# Interface mutations in a minibinder against a Micrococcales iron chaperone

The target is an iron chaperone from Micrococcales.

Target sequence: MAEFTDYIAGLGEPEKSAVERIHQRALSRLEGVEEGLGYGMPALTYHGKTLLSVQVAKSHIAYYPFSGAVVGALEGDLANFDHSKGTIRFSVDHPLPDDLVDRLIDLRRAEIDLKPGK

Starting binder sequence: EEEEEDEYDEAFDMLFDVLEERGKDNKEDKVLDYLEEMIDENGKLDPKEFRKLAREALYKILFA

Computed backbone of the complex, before any changes:
């Protein structure tokens, strides 16, 4: 199924392009990225685990890294963004830099690769 | 009200905060896996229900 692509298709600009950018970064950095549902949200998955989700809210766009350790490793880079260990908030006017998006993706992928079993 | 997206934010904030406060960051994957198993595969979940399920997953993994 194409749950994340379908979610993007239903968004209006400029938020649509902002979310699509993150999708393309994941595809360019990883093989084996699939689409599905993560915790009921349209999400990208990798090896059956939730890699990331992005949701457009009324006042922000939320990036869900699904890993407190990934957020912890990037606290310095996230200093200019409203965030917690579970949620990173940004906007079209204050986007996540490409380098930061790449690091979020790479760290979560590496975390998934290192997990024994599933 | 615009609680839907905020409920996801708040639920994840609560989930990860509890894990950190309890020194149980090593249980994060089990909690998240259990939570995902609890979620309806239909892909439509009331955000308020999500927060309840996140709390239940924490209880099950950390305290049961």
């Amino acid at each position: 199924m194409a749950e994340f692509t379908d979610y993007i298709a239903g968004l209006g600009e400029p938020e649509k392009s902002a979310v699509e950018r993150i999708h393309q970064r994941a595809l360019s950095r990883l093989e084996g990225v699939e689409e599905g549902l993560g915790y009921g949200m349209p999400a990208l998955t990798y090896h059956g685990k939730t890699l990331l989700s992005v949701q457009v809210a009324k006042s922000h766009i939320a990036y869900y890294p699904f890993s407190g350790a990934v957020v912890g490793a990037l606290e310095g880079d996230l200093a200019n963004f409203d965030h917690s260990k579970g949620t990173i908030r940004f906007s079209v006017d204050h986007p996540l830099p490409d380098d930061l998006v790449d690091r979020l993706i790479d760290l979560r992928r590496a975390e998934i690769d290192l997990k024994p079993g599933k | 009200e615009e609680e839907e997206e905020d409920e996801y934010d708040e639920a994840f904030d609560m989930l990860f905060d509890v894990l950190e406060e309890r020194g149980k960051d090593n249980k994060e994957d089990k909690v998240l896996d259990y939570l995902e198993e609890m979620i309806d595969e239909n892909g439509k979940l009331d955000p308020k229900e999500f927060r309840k399920l996140a709390r239940e997953a924490l209880y099950k993994i950390l305290f049961a």

All structures and binding outcomes described here are predicted by computation, and none is measured.

## The first helix and the patch around target Y39

Relative to the starting binder, E2D/D29E/E36Q improves predicted binding and becomes the reference, the design on which further mutations are made. Binder Q36 rests against target Y39, as the glutamate did, and adds a hydrogen bond to its backbone. An amide can donate hydrogen bonds where a carboxylate cannot, which may contribute, although the mutations are not tested separately. Binder E29 preserves the salt bridge to target K115, while D2 gives up the one to target K58.

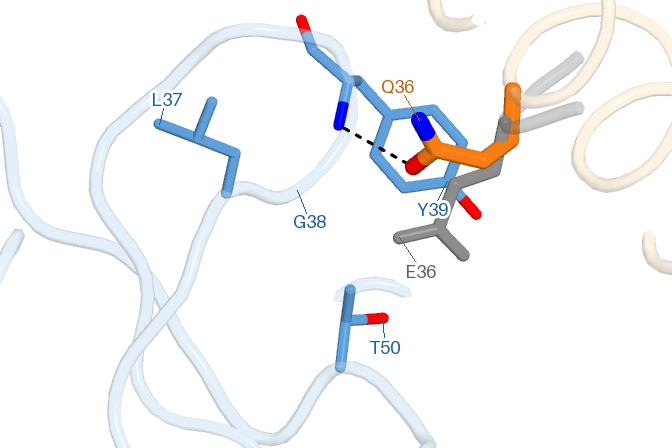
E36Q, with the old side chain in gray, the new one in orange and target L37, G38, Y39 and T50 in blue. These views use one predicted model apiece and draw its polar contacts as dashes; a bond that most other predictions lack is treated as absent in the text.

E1D/D9T/L32M is predicted to outperform the reference by a wide margin and replaces it. Binder D9 reached target H60, Y64, T87 and R89, whereas T9 packs and hydrogen bonds with T87 alone, and binder E5 takes over the bond to H60. Binder M32 extends the leucine's contact with target Y39 to F66 and adds a backbone hydrogen bond to Y39; binder D1 only grazes the target. Broader aromatic packing and a rearranged polar network plausibly outweigh the salt bridges to target R89 lost from binder positions 9 and 13.

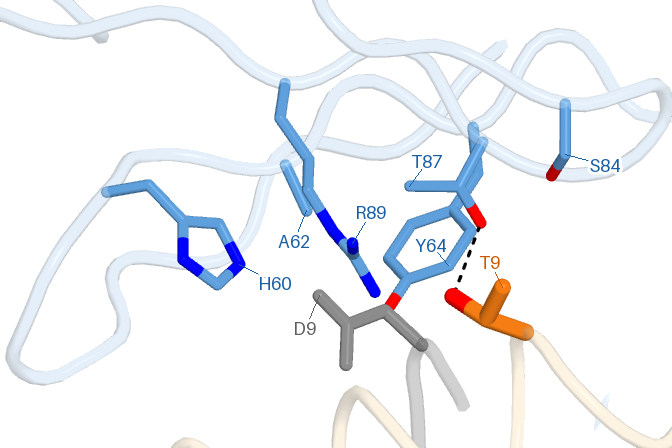
D9T among target H60, Y64, T87 and R89.

The model suggests that I39V/L45V raises affinity, and this design becomes the reference. Binder V39 lies against target Y39 as the isoleucine did, while binder position 45 loses its marginal touch on that ring. Elsewhere, binder E29 gains packing with target K49 but also approaches the like-charged target E111. These contacts do not clearly explain the gain.

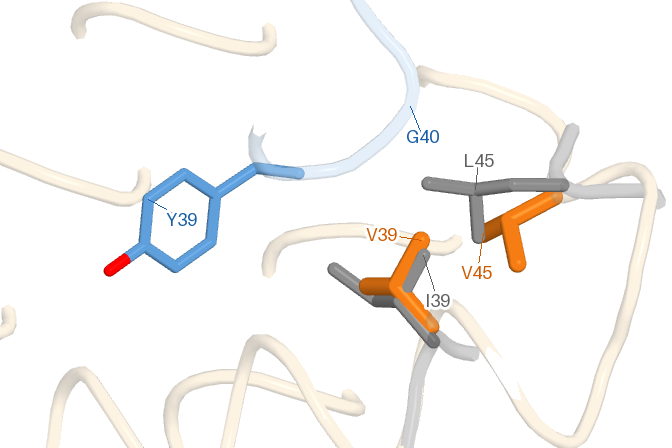
I39V/L45V near target Y39 and G40.

## The binder's N-terminal end and the target loop at K58

D2F/E5Q/T9S weakens the predicted interaction and is not carried forward. In the reference, binder D2 hydrogen bonds to the target loop at K58 and S59; phenylalanine has no polar group for this and makes no steady contact. Binder Q5 trades the bond to target H60 and the salt bridge to R89 for contacts with target Q55, A57 and Y64, while binder S9 still engages target T87. Losing the acidic anchors is a likely cause.

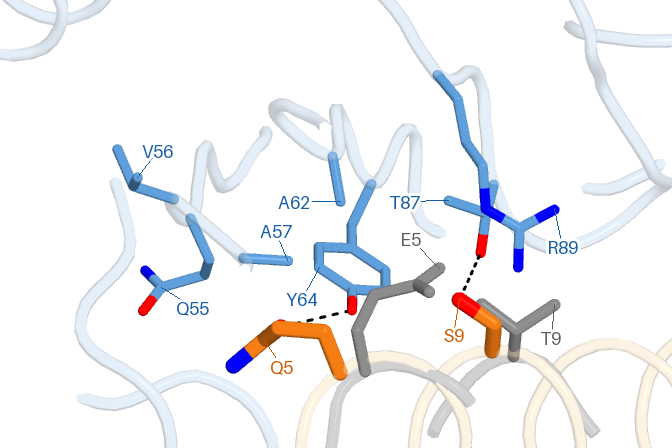
E5Q/T9S with target Q55, A57, Y64, T87 and R89.

The D2E/Y8I/E37R design reduces computed binding, so the reference stands. Binder E2 still hydrogen bonds to the target loop, now at S59 and H60, and binder I8 meets target M41 and Y64 as the tyrosine did. Binder R37 forfeits a salt bridge to target K118, and binder E28 loses its bond to the backbone of target G68. Either the charge reversal or the smaller surface at binder position 8 could be responsible.

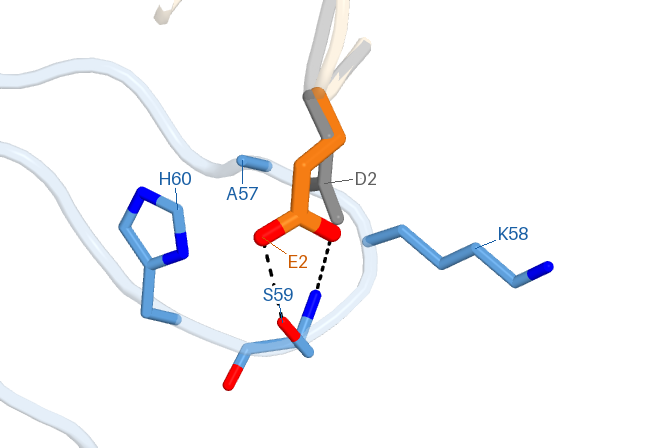
D2E beside target A57, K58, S59 and H60.

E5K/D17E falls far short of the reference in predicted binding. Binder E5 contacted target H60, A62 and R89, but the lysine holds none of them, plausibly because the arginine repels it. Binder E17 keeps the aspartate's charge yet loses its salt bridge to target K85, which suggests that length matters too. New contacts from the binder's aromatic residues apparently do not compensate.

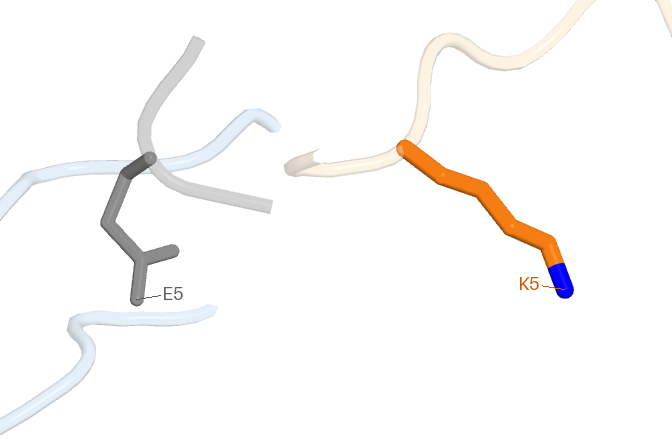
E5K, with the old binder superimposed on the new pose.

## The second helix and the target's aromatic surface

According to the model, N26V/E28D leaves affinity much lower, and the binder cannot be placed reliably on the target. In the reference, binder E28 lies against target S67 and hydrogen bonds to the backbone of G68, while binder N26 only brushes target K115. Aspartate may be too short for that bond, or valine may disturb the start of the binder's second helix.

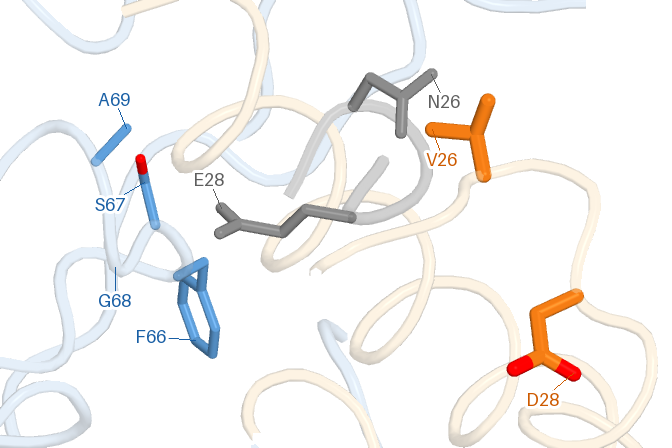
N26V/E28D laid onto the earlier pose, near target F66, S67, G68 and A69.

Y8F/Q36I/F50I greatly weakens the computed interaction, and no dependable complex emerges. In the reference, binder Y8 covers target M41 and Y64, binder F50 touches target Y39, and binder Q36 hydrogen bonds to target T50 and the Y39 backbone. An isoleucine side chain cannot make the glutamine's bonds, but the loss of a hydroxyl at binder position 8 or a ring at 50 may also matter.

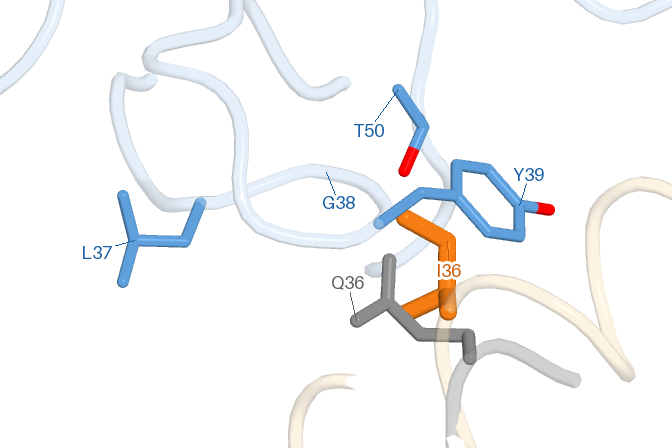
Q36I laid onto the earlier pose, beside target L37, G38, Y39 and T50.

F12Y/E28D/D33G sharply reduces predicted binding and leaves the binding mode uncertain. Binder F12 sits among target Y39, Y64 and F66 in the reference, where an added hydroxyl might be poorly accommodated. The design also shortens binder E28 again and removes the acid that pairs with target K49, putting a flexible glycine into a helix. Any of these could account for the loss.

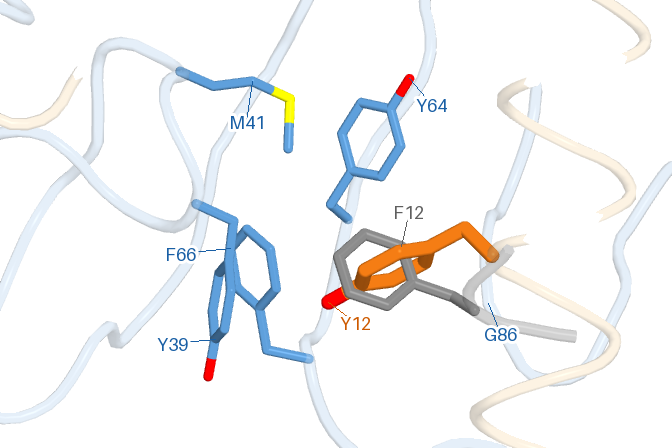
F12Y laid onto the earlier pose, among target Y39, M41, Y64 and F66.

N26L/K52N is predicted to underperform the reference by a large margin. Binder L26 only skims target K115, as the asparagine did, and binder position 52 makes no steady contact before or after. Among other shifts, binder M32 leaves target F66 and binder Q36 loses its bond to target T50. The mutated residues' own contacts do not explain the result, so the effect may be indirect.

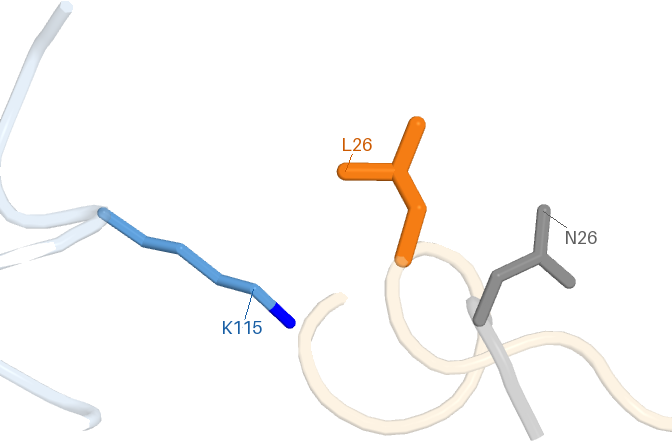
N26L near target K115.

## The charged rim and the hydrophobic centre

The model puts affinity for D2Q/D6E/E29R far below that of the reference. Binder D2 held the target loop at K58 and S59, D6 paired with target R89, and E29 paired with target K49 and R108. None of the replacements keeps a steady contact, and the binder shifts on the target. Arginine at binder position 29 is probably a poor match for these basic neighbours, though its effect is not isolated.

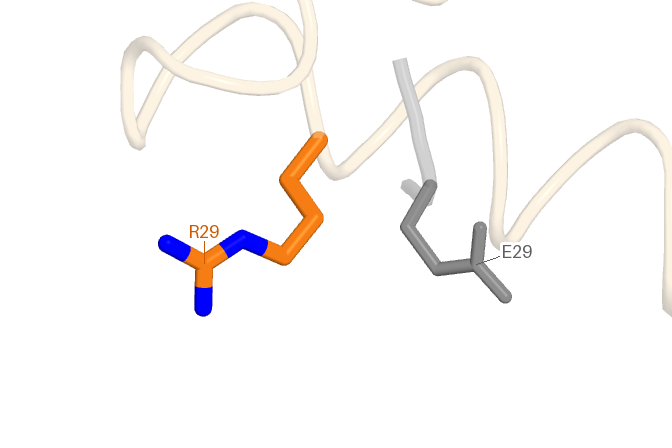
E29R, with the old binder superimposed on the new pose.

F12M/L35W markedly weakens the modelled interaction. Binder M12 keeps target F66 and reaches G86, but it loses target Y39 and Y64, which the phenylalanine touched. Binder W35 meets only target Y39, as the leucine did, so its bulk finds no new partner. A flat ring at binder position 12 seems to span the target's aromatic cluster better than a flexible chain, although the tryptophan may share the blame.

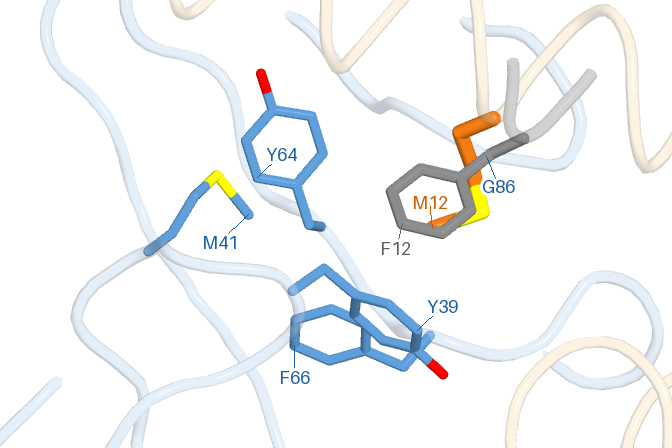
F12M among target Y39, M41, Y64, F66 and G86.

Compared with the reference, D1S/D2E/Q36E lowers predicted binding. Binder position 1 remains marginal, and binder E2 keeps the bond to the backbone of target K58 but loses those to S59. Binder E36 still bonds to target T50 but no longer to the Y39 backbone, consistent with a preference for an amide here. The salt bridge from binder D17 to target K85 also disappears.

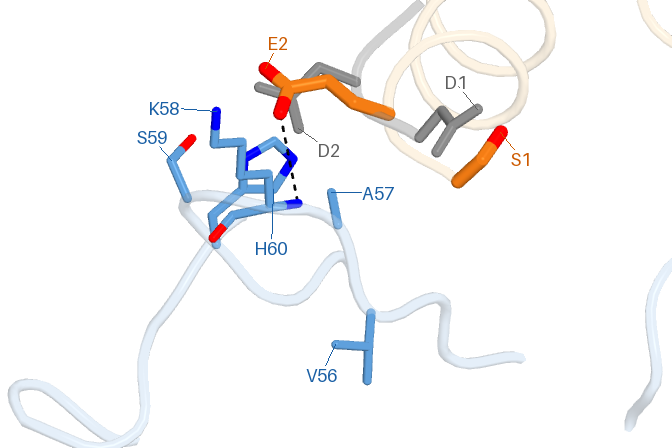
D1S/D2E beside target V56, A57, K58, S59 and H60.

F16L/E28K is computed to bind far less well than the reference, with no trustworthy placement on the target. Binder F16 normally lies across target S67, G68, K85 and G86, where the glycines offer a surface that a broad ring may cover better than leucine. Lysine at binder position 28 might seem to suit nearby target E111, but its side chain cannot accept a backbone hydrogen bond from target G68 as glutamate can.

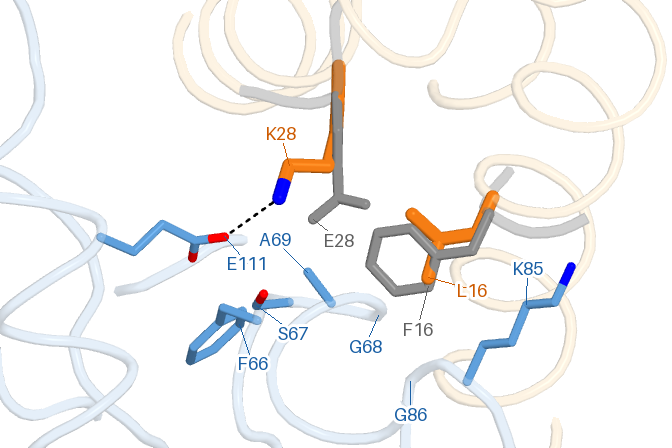
F16L/E28K with target S67, G68, K85, G86 and E111.

The calculations indicate that F12L/F16E/E37G leaves affinity much lower, again without a well-defined complex. The design removes the binder ring that meets target Y39, Y64 and F66 and puts a charge in place of the ring over target G68 and G86. It also deletes the acid paired with target K118. Loss of central hydrophobic packing is a reasonable explanation.

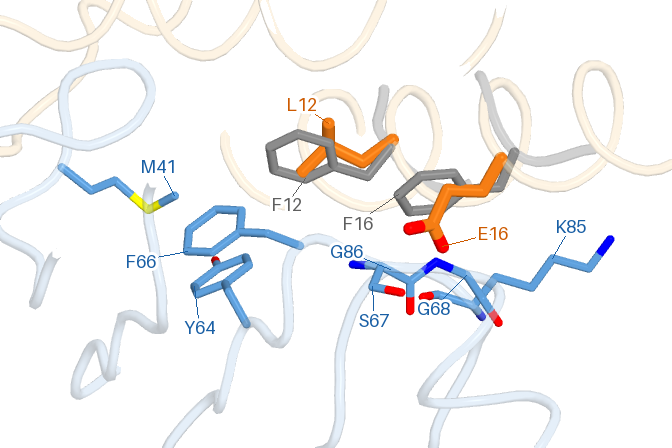
F12L/F16E laid onto the earlier pose, with target Y64, F66, G68, K85 and G86.

F12H/E20R/E29K severely weakens the predicted interaction, and the bound arrangement is unresolved. Histidine brings a smaller, more polar ring to the target's aromatic cluster. Binder E20 paired with target K85, and binder E29 with target K49 and R108, so both charge reversals would be expected to turn attraction into repulsion.

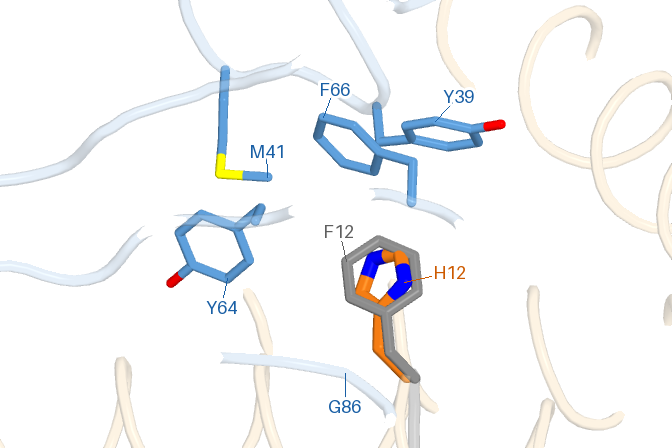
F12H laid onto the earlier pose, among target Y39, M41, Y64 and F66.

D1S/K30D improves predicted binding and becomes the reference. Binder K30 had no steady partner, whereas D30 forms a salt bridge with target K115. Binder S1 loses the aspartate's faint contacts, binder D2 releases target S59, and binder Y8 gains a bond to the backbone of target Y39. The added charge complementarity is a plausible source of the gain, though neither mutation is tested alone.

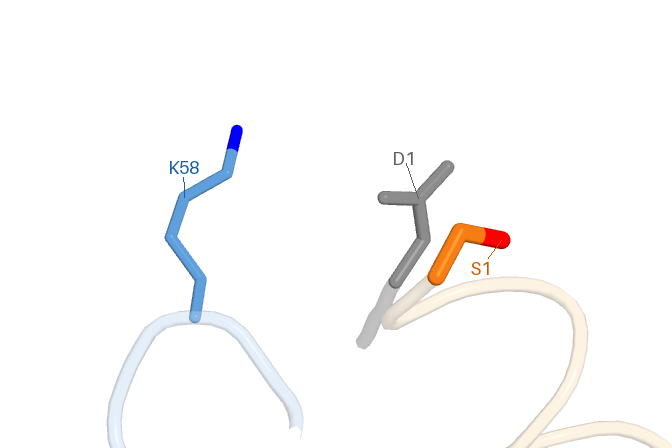
D1S near target K58.

## The interface as a whole

The best design carries E1S/E2D/D9T/D29E/K30D/L32M/E36Q/I39V/L45V. It is predicted to bind far better than the starting binder, with a confidently modelled interface.

Final binder sequence: SDEEEDEYTEAFDMLFDVLEERGKDNKEEDVMDYLQEMVDENGKVDPKEFRKLAREALYKILFA

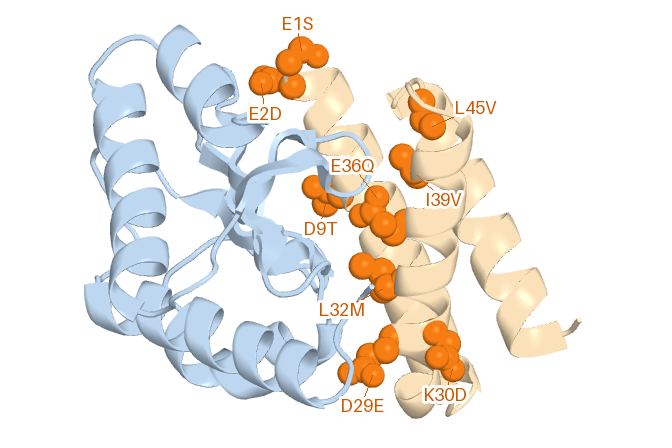
The final complex, with the target in pale blue, the binder in pale orange and side chains that differ from the start as orange spheres.

The predictions favor a hydrophobic centre built on the binder's first two helices. Binder F12 sits among target Y39, Y64 and F66, binder F16 covers the target loops at G68 and G86, and binder Y8 meets target M41 and Y64. Binder M32, L35, V39 and F50 surround target Y39, with the methionine also reaching F66. Beside this centre, the favored side chains are neutral and able to hydrogen bond: binder T9 for target T87, and binder Q36 for target T50 and the Y39 backbone.

Around the rim, the predictions favor acids. Binder E5 and D6 face target R89, D17 and E20 face target K85, E29 and D30 face target K115, and D33 faces target K49. Binder D2 and E28 hydrogen bond to the target backbone at K58 and G68, respectively.

The predictions disfavor replacing binder F12 or F16, shortening E28, removing the amide at 36, and placing basic residues at binder positions 5, 20, 28, 29 or 37. Because every design combines mutations, these preferences are inferences, best supported where different designs agree, as at binder positions 12, 16, 28 and 29.